Designing a minibinder against the putative monooxygenase YcnE

The binder covers a largely hydrophobic surface of YcnE, a putative monooxygenase from Trichococcus, where helices run beside an exposed strand edge. This 65-residue minibinder lays its second helix across that surface and pairs its C-terminal strand with the edge.

Target sequence: MIVINAEFNIMPEQKQQFLNEISELIQASKQEEGCLSYQLYEAITDENNFVMVEKWENPQAIELHNATSHLQNFAKKVPDYSRDAPKITVSFVKE

Starting binder sequence: RRVIELSESQRRMLEAAQRDDPMALYALRGLAVSLRVEGVSIEDIRAFFAEHGLAEKLRHLELPD

Here is the predicted structure of the unmutated complex.
């Protein structure tokens, strides 16, 4: 099992648009084969800081996810909501 | 002497990671995952990425353990 954390720091004026569009990404990603979990969390102490926690069965599932239109469309828009690229952490969990 | 030989899919991910486009960081993530599952150490993966011009993008990708 592969766990991915993607951290976003979102400009306050773009927060609603970000939430609308990432909700579409979440819904589509949960339907992908090999997606075990795909959930967004907001920091209680920093309302503009978010982490997506993703769980993938294997590397091929991640490669296929990268090829989806829903991820590619979202990735093109990240600069609209954030000044920085996401900070991504990859963890490998034995089951 | 150890040499990292990329599969065709891994080579496509490397090329995508080297581009200046929105998917580059995700391609780097996918390549890192693929190499790690094949048993390449995190140290060797980081060195490989640095040797291929990806040191700046590595600042946005954490590979703990």

All structures and outcomes here are computed, not measured: effects on binding are read from how modelled complexes score. Each candidate is made from the current lead, the best design so far, and compared with it.

1. Problem: Binder Arg29, in the second helix, touches target Ile4 and Ile88, forms a salt bridge with Glu54 and hydrogen-bonds to Asn66. What follows from changing arginine 29 to methionine? Solution: Predicted affinity holds about level, and arginine stays. Methionine gives up the polar bonds but meets target Ile4, Ile62 and Ile88, so hydrophobic contact may offset the loss.

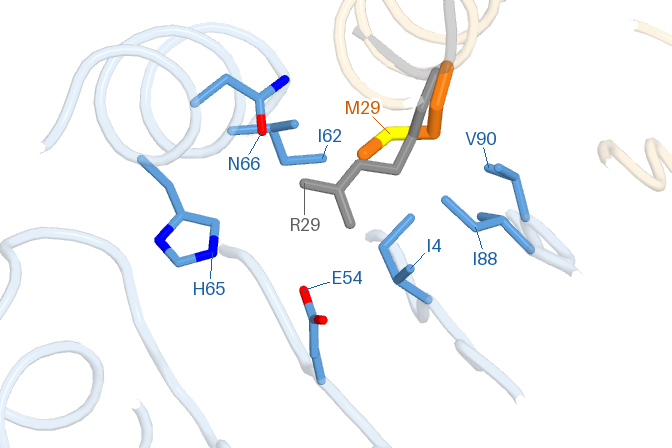
Arginine 29 to methionine near target Ile4, Glu54, Ile62 and Ile88, with the old side chain gray, the new one orange and target residues blue. Only one of the repeated predictions is pictured each time, with dashes for its possible hydrogen bonds; some don't hold up in repeat predictions, and the text doesn't count them.

2. Problem: Binder Leu25, in the same helix, rests on target Pro86 and Ile88. How does changing leucine 25 to tryptophan fare? Solution: Computed binding goes down sharply. Tryptophan meets target Ala85 and Pro86 but leaves Ile88, as does binder Tyr26, while binder Arg29 loses its hydrogen bond. The bulky ring probably displaces the helix.

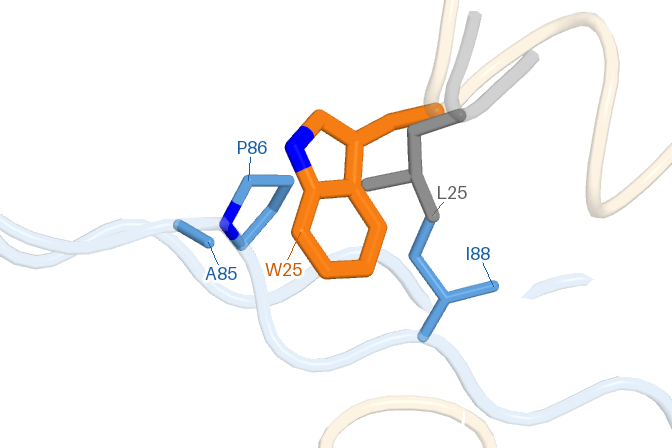
Leucine 25 to tryptophan, beside target Ala85, Pro86 and Ile88.

3. Problem: Binder Pro22, in the loop before that helix, sits against target Ala75 and Lys76. What does changing proline 22 to phenylalanine do? Solution: The candidate is far inferior by the score. The ring lies on target Val78, Pro79 and Ala85 instead, suggesting that these contacts cannot replace the compact fit or rigidity of proline.

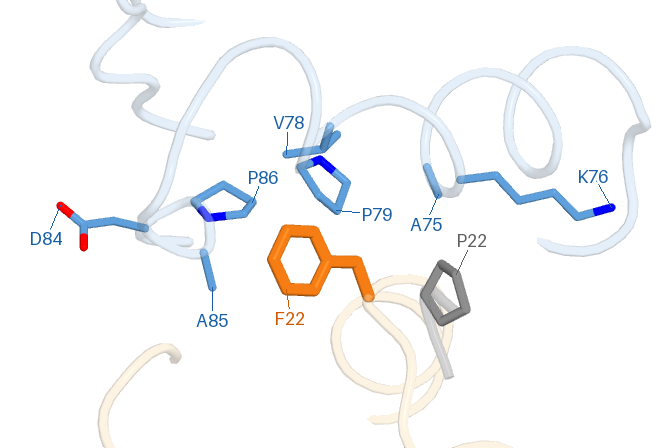
Proline 22 to phenylalanine, with target Ala75, Lys76, Val78, Pro79 and Ala85.

4. Problem: Leu63, in the binder's strand, contacts target Val90. What happens on changing leucine 63 to tryptophan? Solution: Predicted affinity decreases steeply. Tryptophan still touches target Val90, but binder Glu62 loses target Thr89. The extra bulk may disturb how the strands lie together.

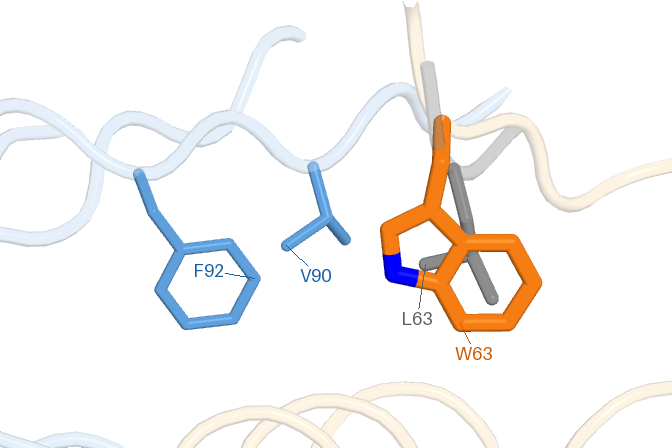
Leucine 63 to tryptophan, near target Val90 and Phe92.

5. Problem: In the second helix, binder Tyr26 lies against target Leu71, Ala75 and Ile88, and its backbone hydrogen-bonds to Asn66. What is the effect of changing tyrosine 26 to serine? Solution: The candidate underperforms in silico. Only the backbone bond survives, and serine is probably too small to span the gap between the target's helix and strand.

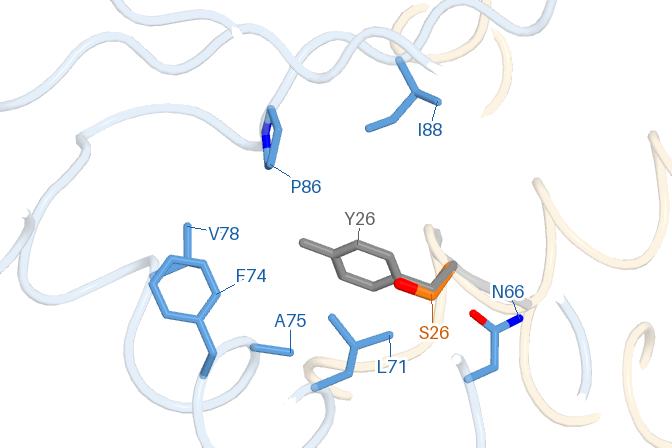
Tyrosine 26 to serine, among target Asn66, Leu71, Ala75 and Ile88.

6. Problem: Further along the helix, binder Val33 nestles among target Ile2, Pro59, Ile62, Val90 and Phe92, while binder Arg36 leans on that same Phe92. What comes of changing valine 33 to glutamate and arginine 36 to tyrosine? Solution: The pair comes out far behind in the prediction, which cannot place the binder reliably. Burying a charge in a hydrophobic pocket is a plausible cause, though this candidate does not separate the replacements.

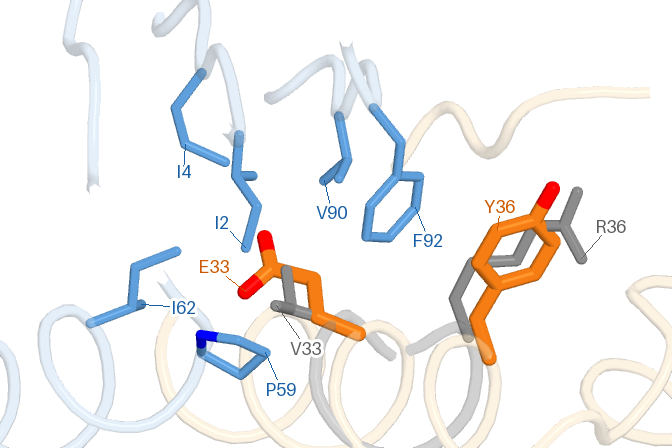
Valine 33 to glutamate and arginine 36 to tyrosine, with target Ile2, Pro59, Ile62, Val90 and Phe92.

7. Problem: Binder Tyr26 spans target Leu71, Ala75 and Ile88, and Leu61 in the binder's strand also touches that isoleucine. How does changing tyrosine 26 to methionine and leucine 61 to methionine turn out? Solution: Computed binding goes down. Both methionines reach target Ile88, but position 26 loses target Leu71 and Ala75, and binder Val33 loses target Val90. The missing ring may matter, although either replacement could contribute.

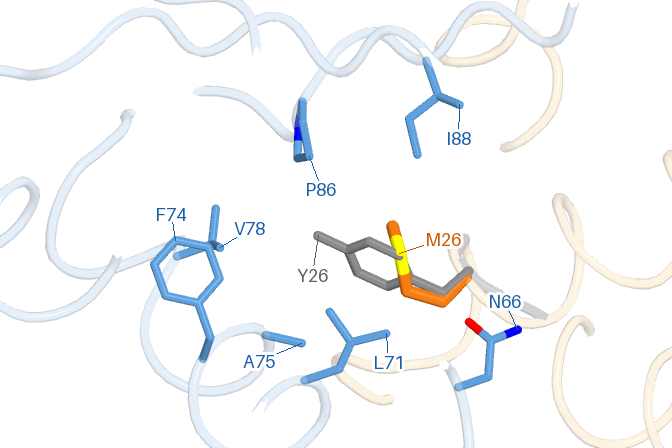
Tyrosine 26 to methionine, near target Leu71, Ala75 and Ile88.

8. Problem: Binder Val33 occupies the pocket formed by target Ile2, Pro59, Ile62, Val90 and Phe92. What results from changing valine 33 to leucine? Solution: By the score, leucine is inferior. It loses target Ile2 and Pro59, and the salt bridge from binder Arg29 breaks. The pocket seems to select for shape as well as hydrophobicity.

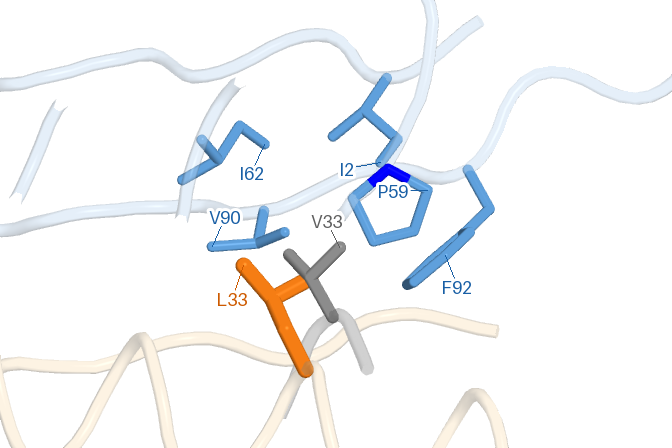
Valine 33 to leucine, among target Ile2, Pro59, Ile62, Val90 and Phe92.

9. Problem: Binder Arg29 contacts target Ile4, Glu54, Asn66 and Ile88, and binder Arg36 contacts target Phe92. What happens on changing arginine 29 to valine and arginine 36 to histidine? Solution: Predicted affinity increases, and this becomes the current lead. Valine keeps only target Ile88, and histidine stays on Phe92. Binder Pro64 shifts from target Thr89 to Phe92, while binder Val33 loses target Val90. Shorter, less flexible side chains may settle more easily, but the contacts do not clearly explain the gain, and neither replacement can take sole credit.

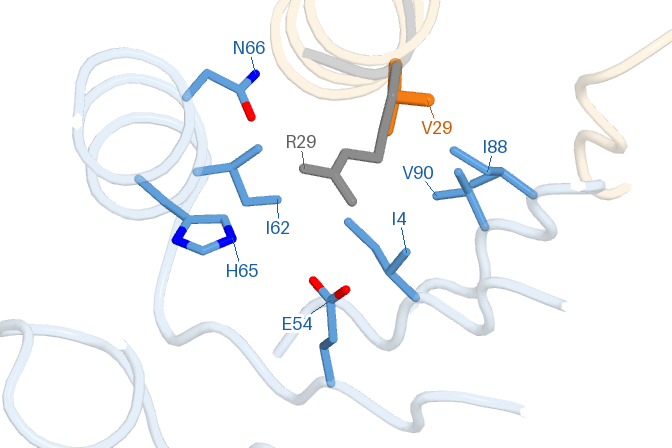
Arginine 29 to valine, with target Ile4, Glu54, Asn66 and Ile88.

10. Problem: Binder Ala27, in the second helix, only grazes target Asn66. Does changing alanine 27 to threonine matter? Solution: The score hardly moves, so alanine stays. Threonine also just brushes target Asn66, suggesting a peripheral position, although binder Tyr26 and Val37 lose touch with target Leu71 and Phe92, respectively.

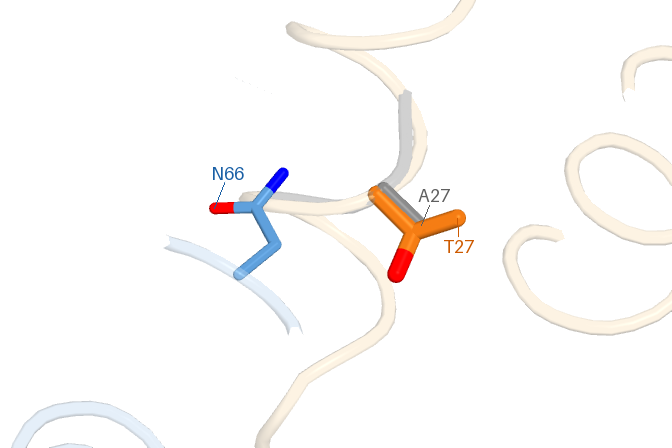
Alanine 27 to threonine, beside target Asn66.

11. Problem: The ring of binder Tyr26 meets target Leu71, Ala75 and Ile88. What does changing tyrosine 26 to phenylalanine do? Solution: The two are about even in silico, and tyrosine is retained. Phenylalanine loses target Leu71 but keeps Ala75, Ile88 and the backbone bond to Asn66. Set beside the serine result, this suggests that the ring matters more than its hydroxyl.

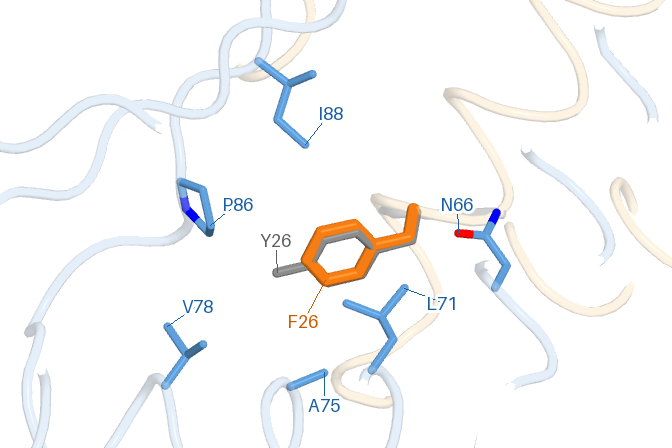
Tyrosine 26 to phenylalanine, among target Asn66, Leu71, Ala75 and Ile88.

12. Problem: Binder Gly30, in the second helix, skims target Ile62 and Asn66. Binder His60, just before the strand, touches target Ala85 and shares a backbone hydrogen bond with Ile88. What follows from changing glycine 30 to serine and histidine 60 to tyrosine? Solution: Computed binding is essentially unchanged, and neither is adopted. Serine adds only a faint contact with target Glu63. Tyrosine repeats the contacts of histidine, probably because a backbone bond depends little on the side chain.

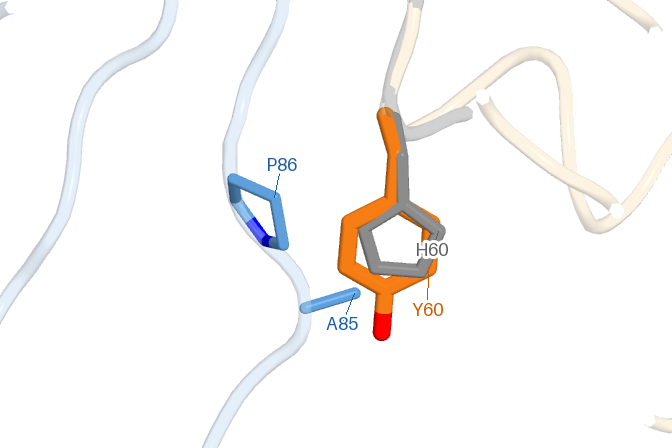
Histidine 60 to tyrosine, near target Ala85 and Pro86.

13. Problem: Binder Met23, at the start of the second helix, lies on target Asn66, Leu71 and Gln72, and binder Leu61 on target Ile88. How does changing methionine 23 to tyrosine and leucine 61 to tryptophan fare? Solution: The candidate underperforms badly in silico. Tyrosine hydrogen-bonds to the backbone of target Asn66 but loses Leu71, tryptophan trades target Ile88 for Val90, and binder Pro22 slips off target Ala75. Either ring, or both, may be too bulky.

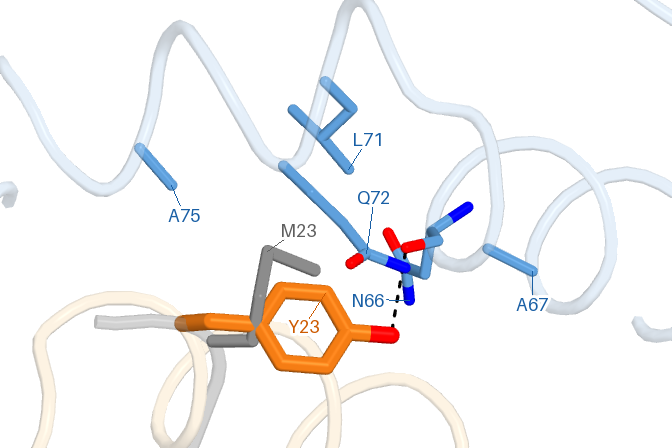
Methionine 23 to tyrosine, with target Asn66, Leu71 and Gln72.

14. Problem: Binder His36 rests against target Phe92. What is the effect of changing histidine 36 to tyrosine? Solution: The prediction is a near tie, so histidine remains. Tyrosine holds target Phe92, though binder Val37 loses it. This tolerance points to glutamate as the likelier culprit in candidate 6.

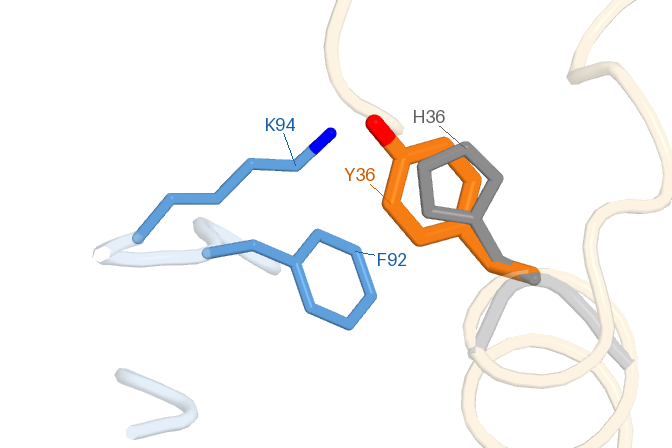
Histidine 36 to tyrosine, beside target Phe92 and Lys94.

15. Problem: Binder Val29 touches target Ile88. What comes of changing valine 29 to isoleucine? Solution: Predicted affinity decreases. Isoleucine keeps that contact, but binder Leu25 loses target Pro86 and binder Tyr26 loses target Ile88. Since the longer arginine and methionine are accommodated in earlier designs, the cause may be added bulk on a stiff, branched side chain rather than size alone.

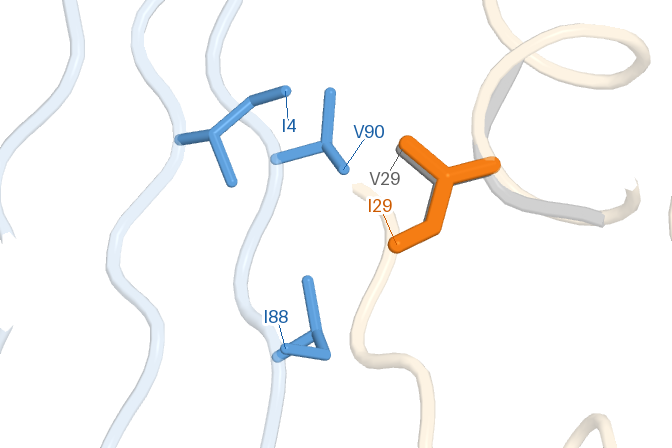
Valine 29 to isoleucine, near target Ile4, Ile88 and Val90.

16. Problem: Pro64, at the end of the binder's strand, contacts target Phe92. What results from changing proline 64 to lysine? Solution: The candidate comes out ahead in the prediction and becomes the current lead. Lysine touches target Thr89 and forms backbone hydrogen bonds with Val90 and Phe92, while binder Asp65 settles on that phenylalanine. Proline lacks a backbone NH, so the gain probably reflects longer strand pairing more than the new charge.

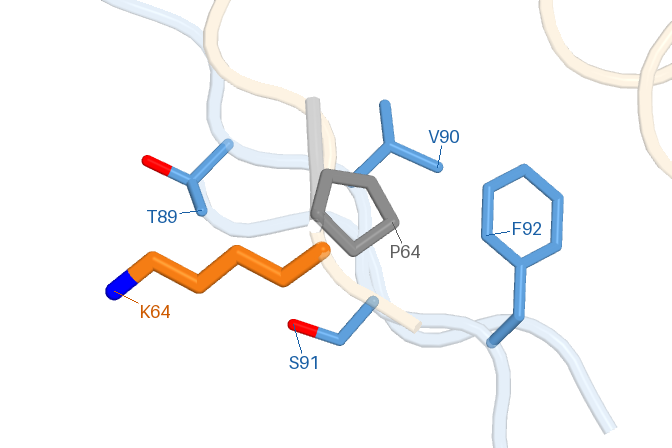
Proline 64 to lysine, along target Thr89, Val90, Ser91 and Phe92.

17. Problem: The binder's terminal Asp65 lies against target Phe92. What happens on changing aspartate 65 to isoleucine? Solution: Computed binding goes down. Isoleucine scarcely reaches the ring, suggesting that hydrophobicity alone does not hold a loose chain end in place.

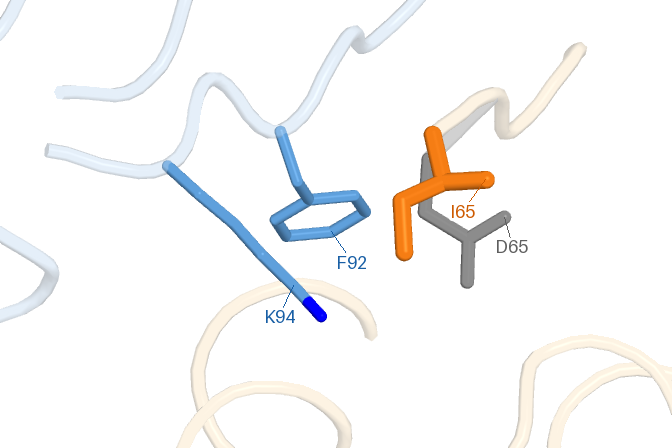
Aspartate 65 to isoleucine, near target Phe92 and Lys94.

18. Problem: Binder Pro22 meets target Ala75 and Lys76. In the strand, binder Glu62 touches target Thr89 and pairs with the backbone of Ile88 and Val90. How does changing proline 22 to phenylalanine and glutamate 62 to leucine turn out? Solution: This candidate is inferior by the score. Leucine preserves the strand contacts, while phenylalanine moves to target Val78, Pro79, Asp84, Ala85 and Pro86. Candidate 3 makes the replacement of proline the likelier cause.

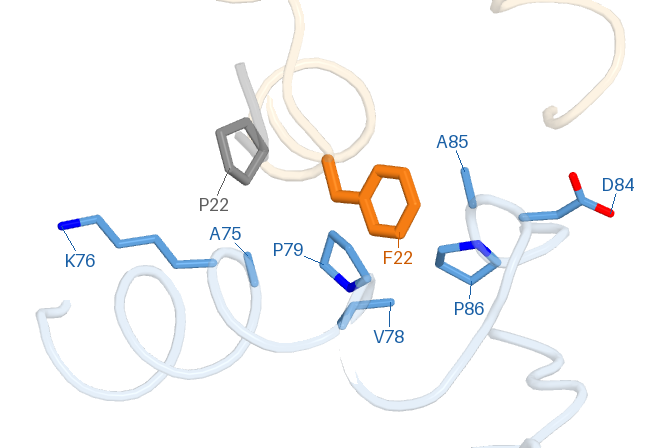
Proline 22 to phenylalanine, with target Ala75, Lys76, Val78, Pro79, Asp84, Ala85 and Pro86.

The best design overall is candidate 16, far superior to the start by the score and confidently modelled at its interface. It carries arginine 29 to valine, arginine 36 to histidine and proline 64 to lysine.

Final binder sequence: RRVIELSESQRRMLEAAQRDDPMALYALVGLAVSLHVEGVSIEDIRAFFAEHGLAEKLRHLELKD

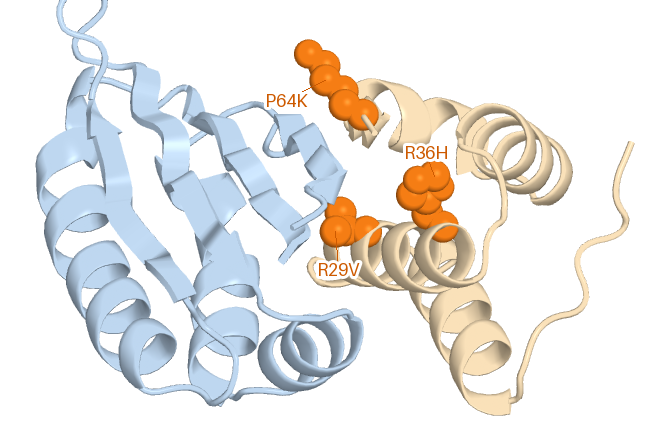
The final complex, with the target pale blue, the binder pale orange and the side chains that differ from the start as orange spheres.

The predictions favor a binder that combines close hydrophobic fit with extended strand pairing. Binder positions 60, 62 and 64 bond to the backbone of target Ile88, Val90 and Phe92, and position 64 appears to need a free backbone NH. Around them, the preferred design keeps leucines at 61 and 63 and aspartate at 65.

On the helical side, the models favor binder Pro22 against target Ala75 and Lys76, nonaromatic hydrophobic side chains at binder positions 23 and 25, an aromatic ring at 26, and compact valines at 29 and 33. Histidine or tyrosine serves at 36, and the salt bridge to target Glu54 seems dispensable. The predictions argue against large rings at binder positions 22, 25 and 63, serine at 26, isoleucine at 29 or 65, and leucine at 33. A charge at 33 and large rings at 23 and 61 also look unfavorable, though that evidence comes only from paired replacements.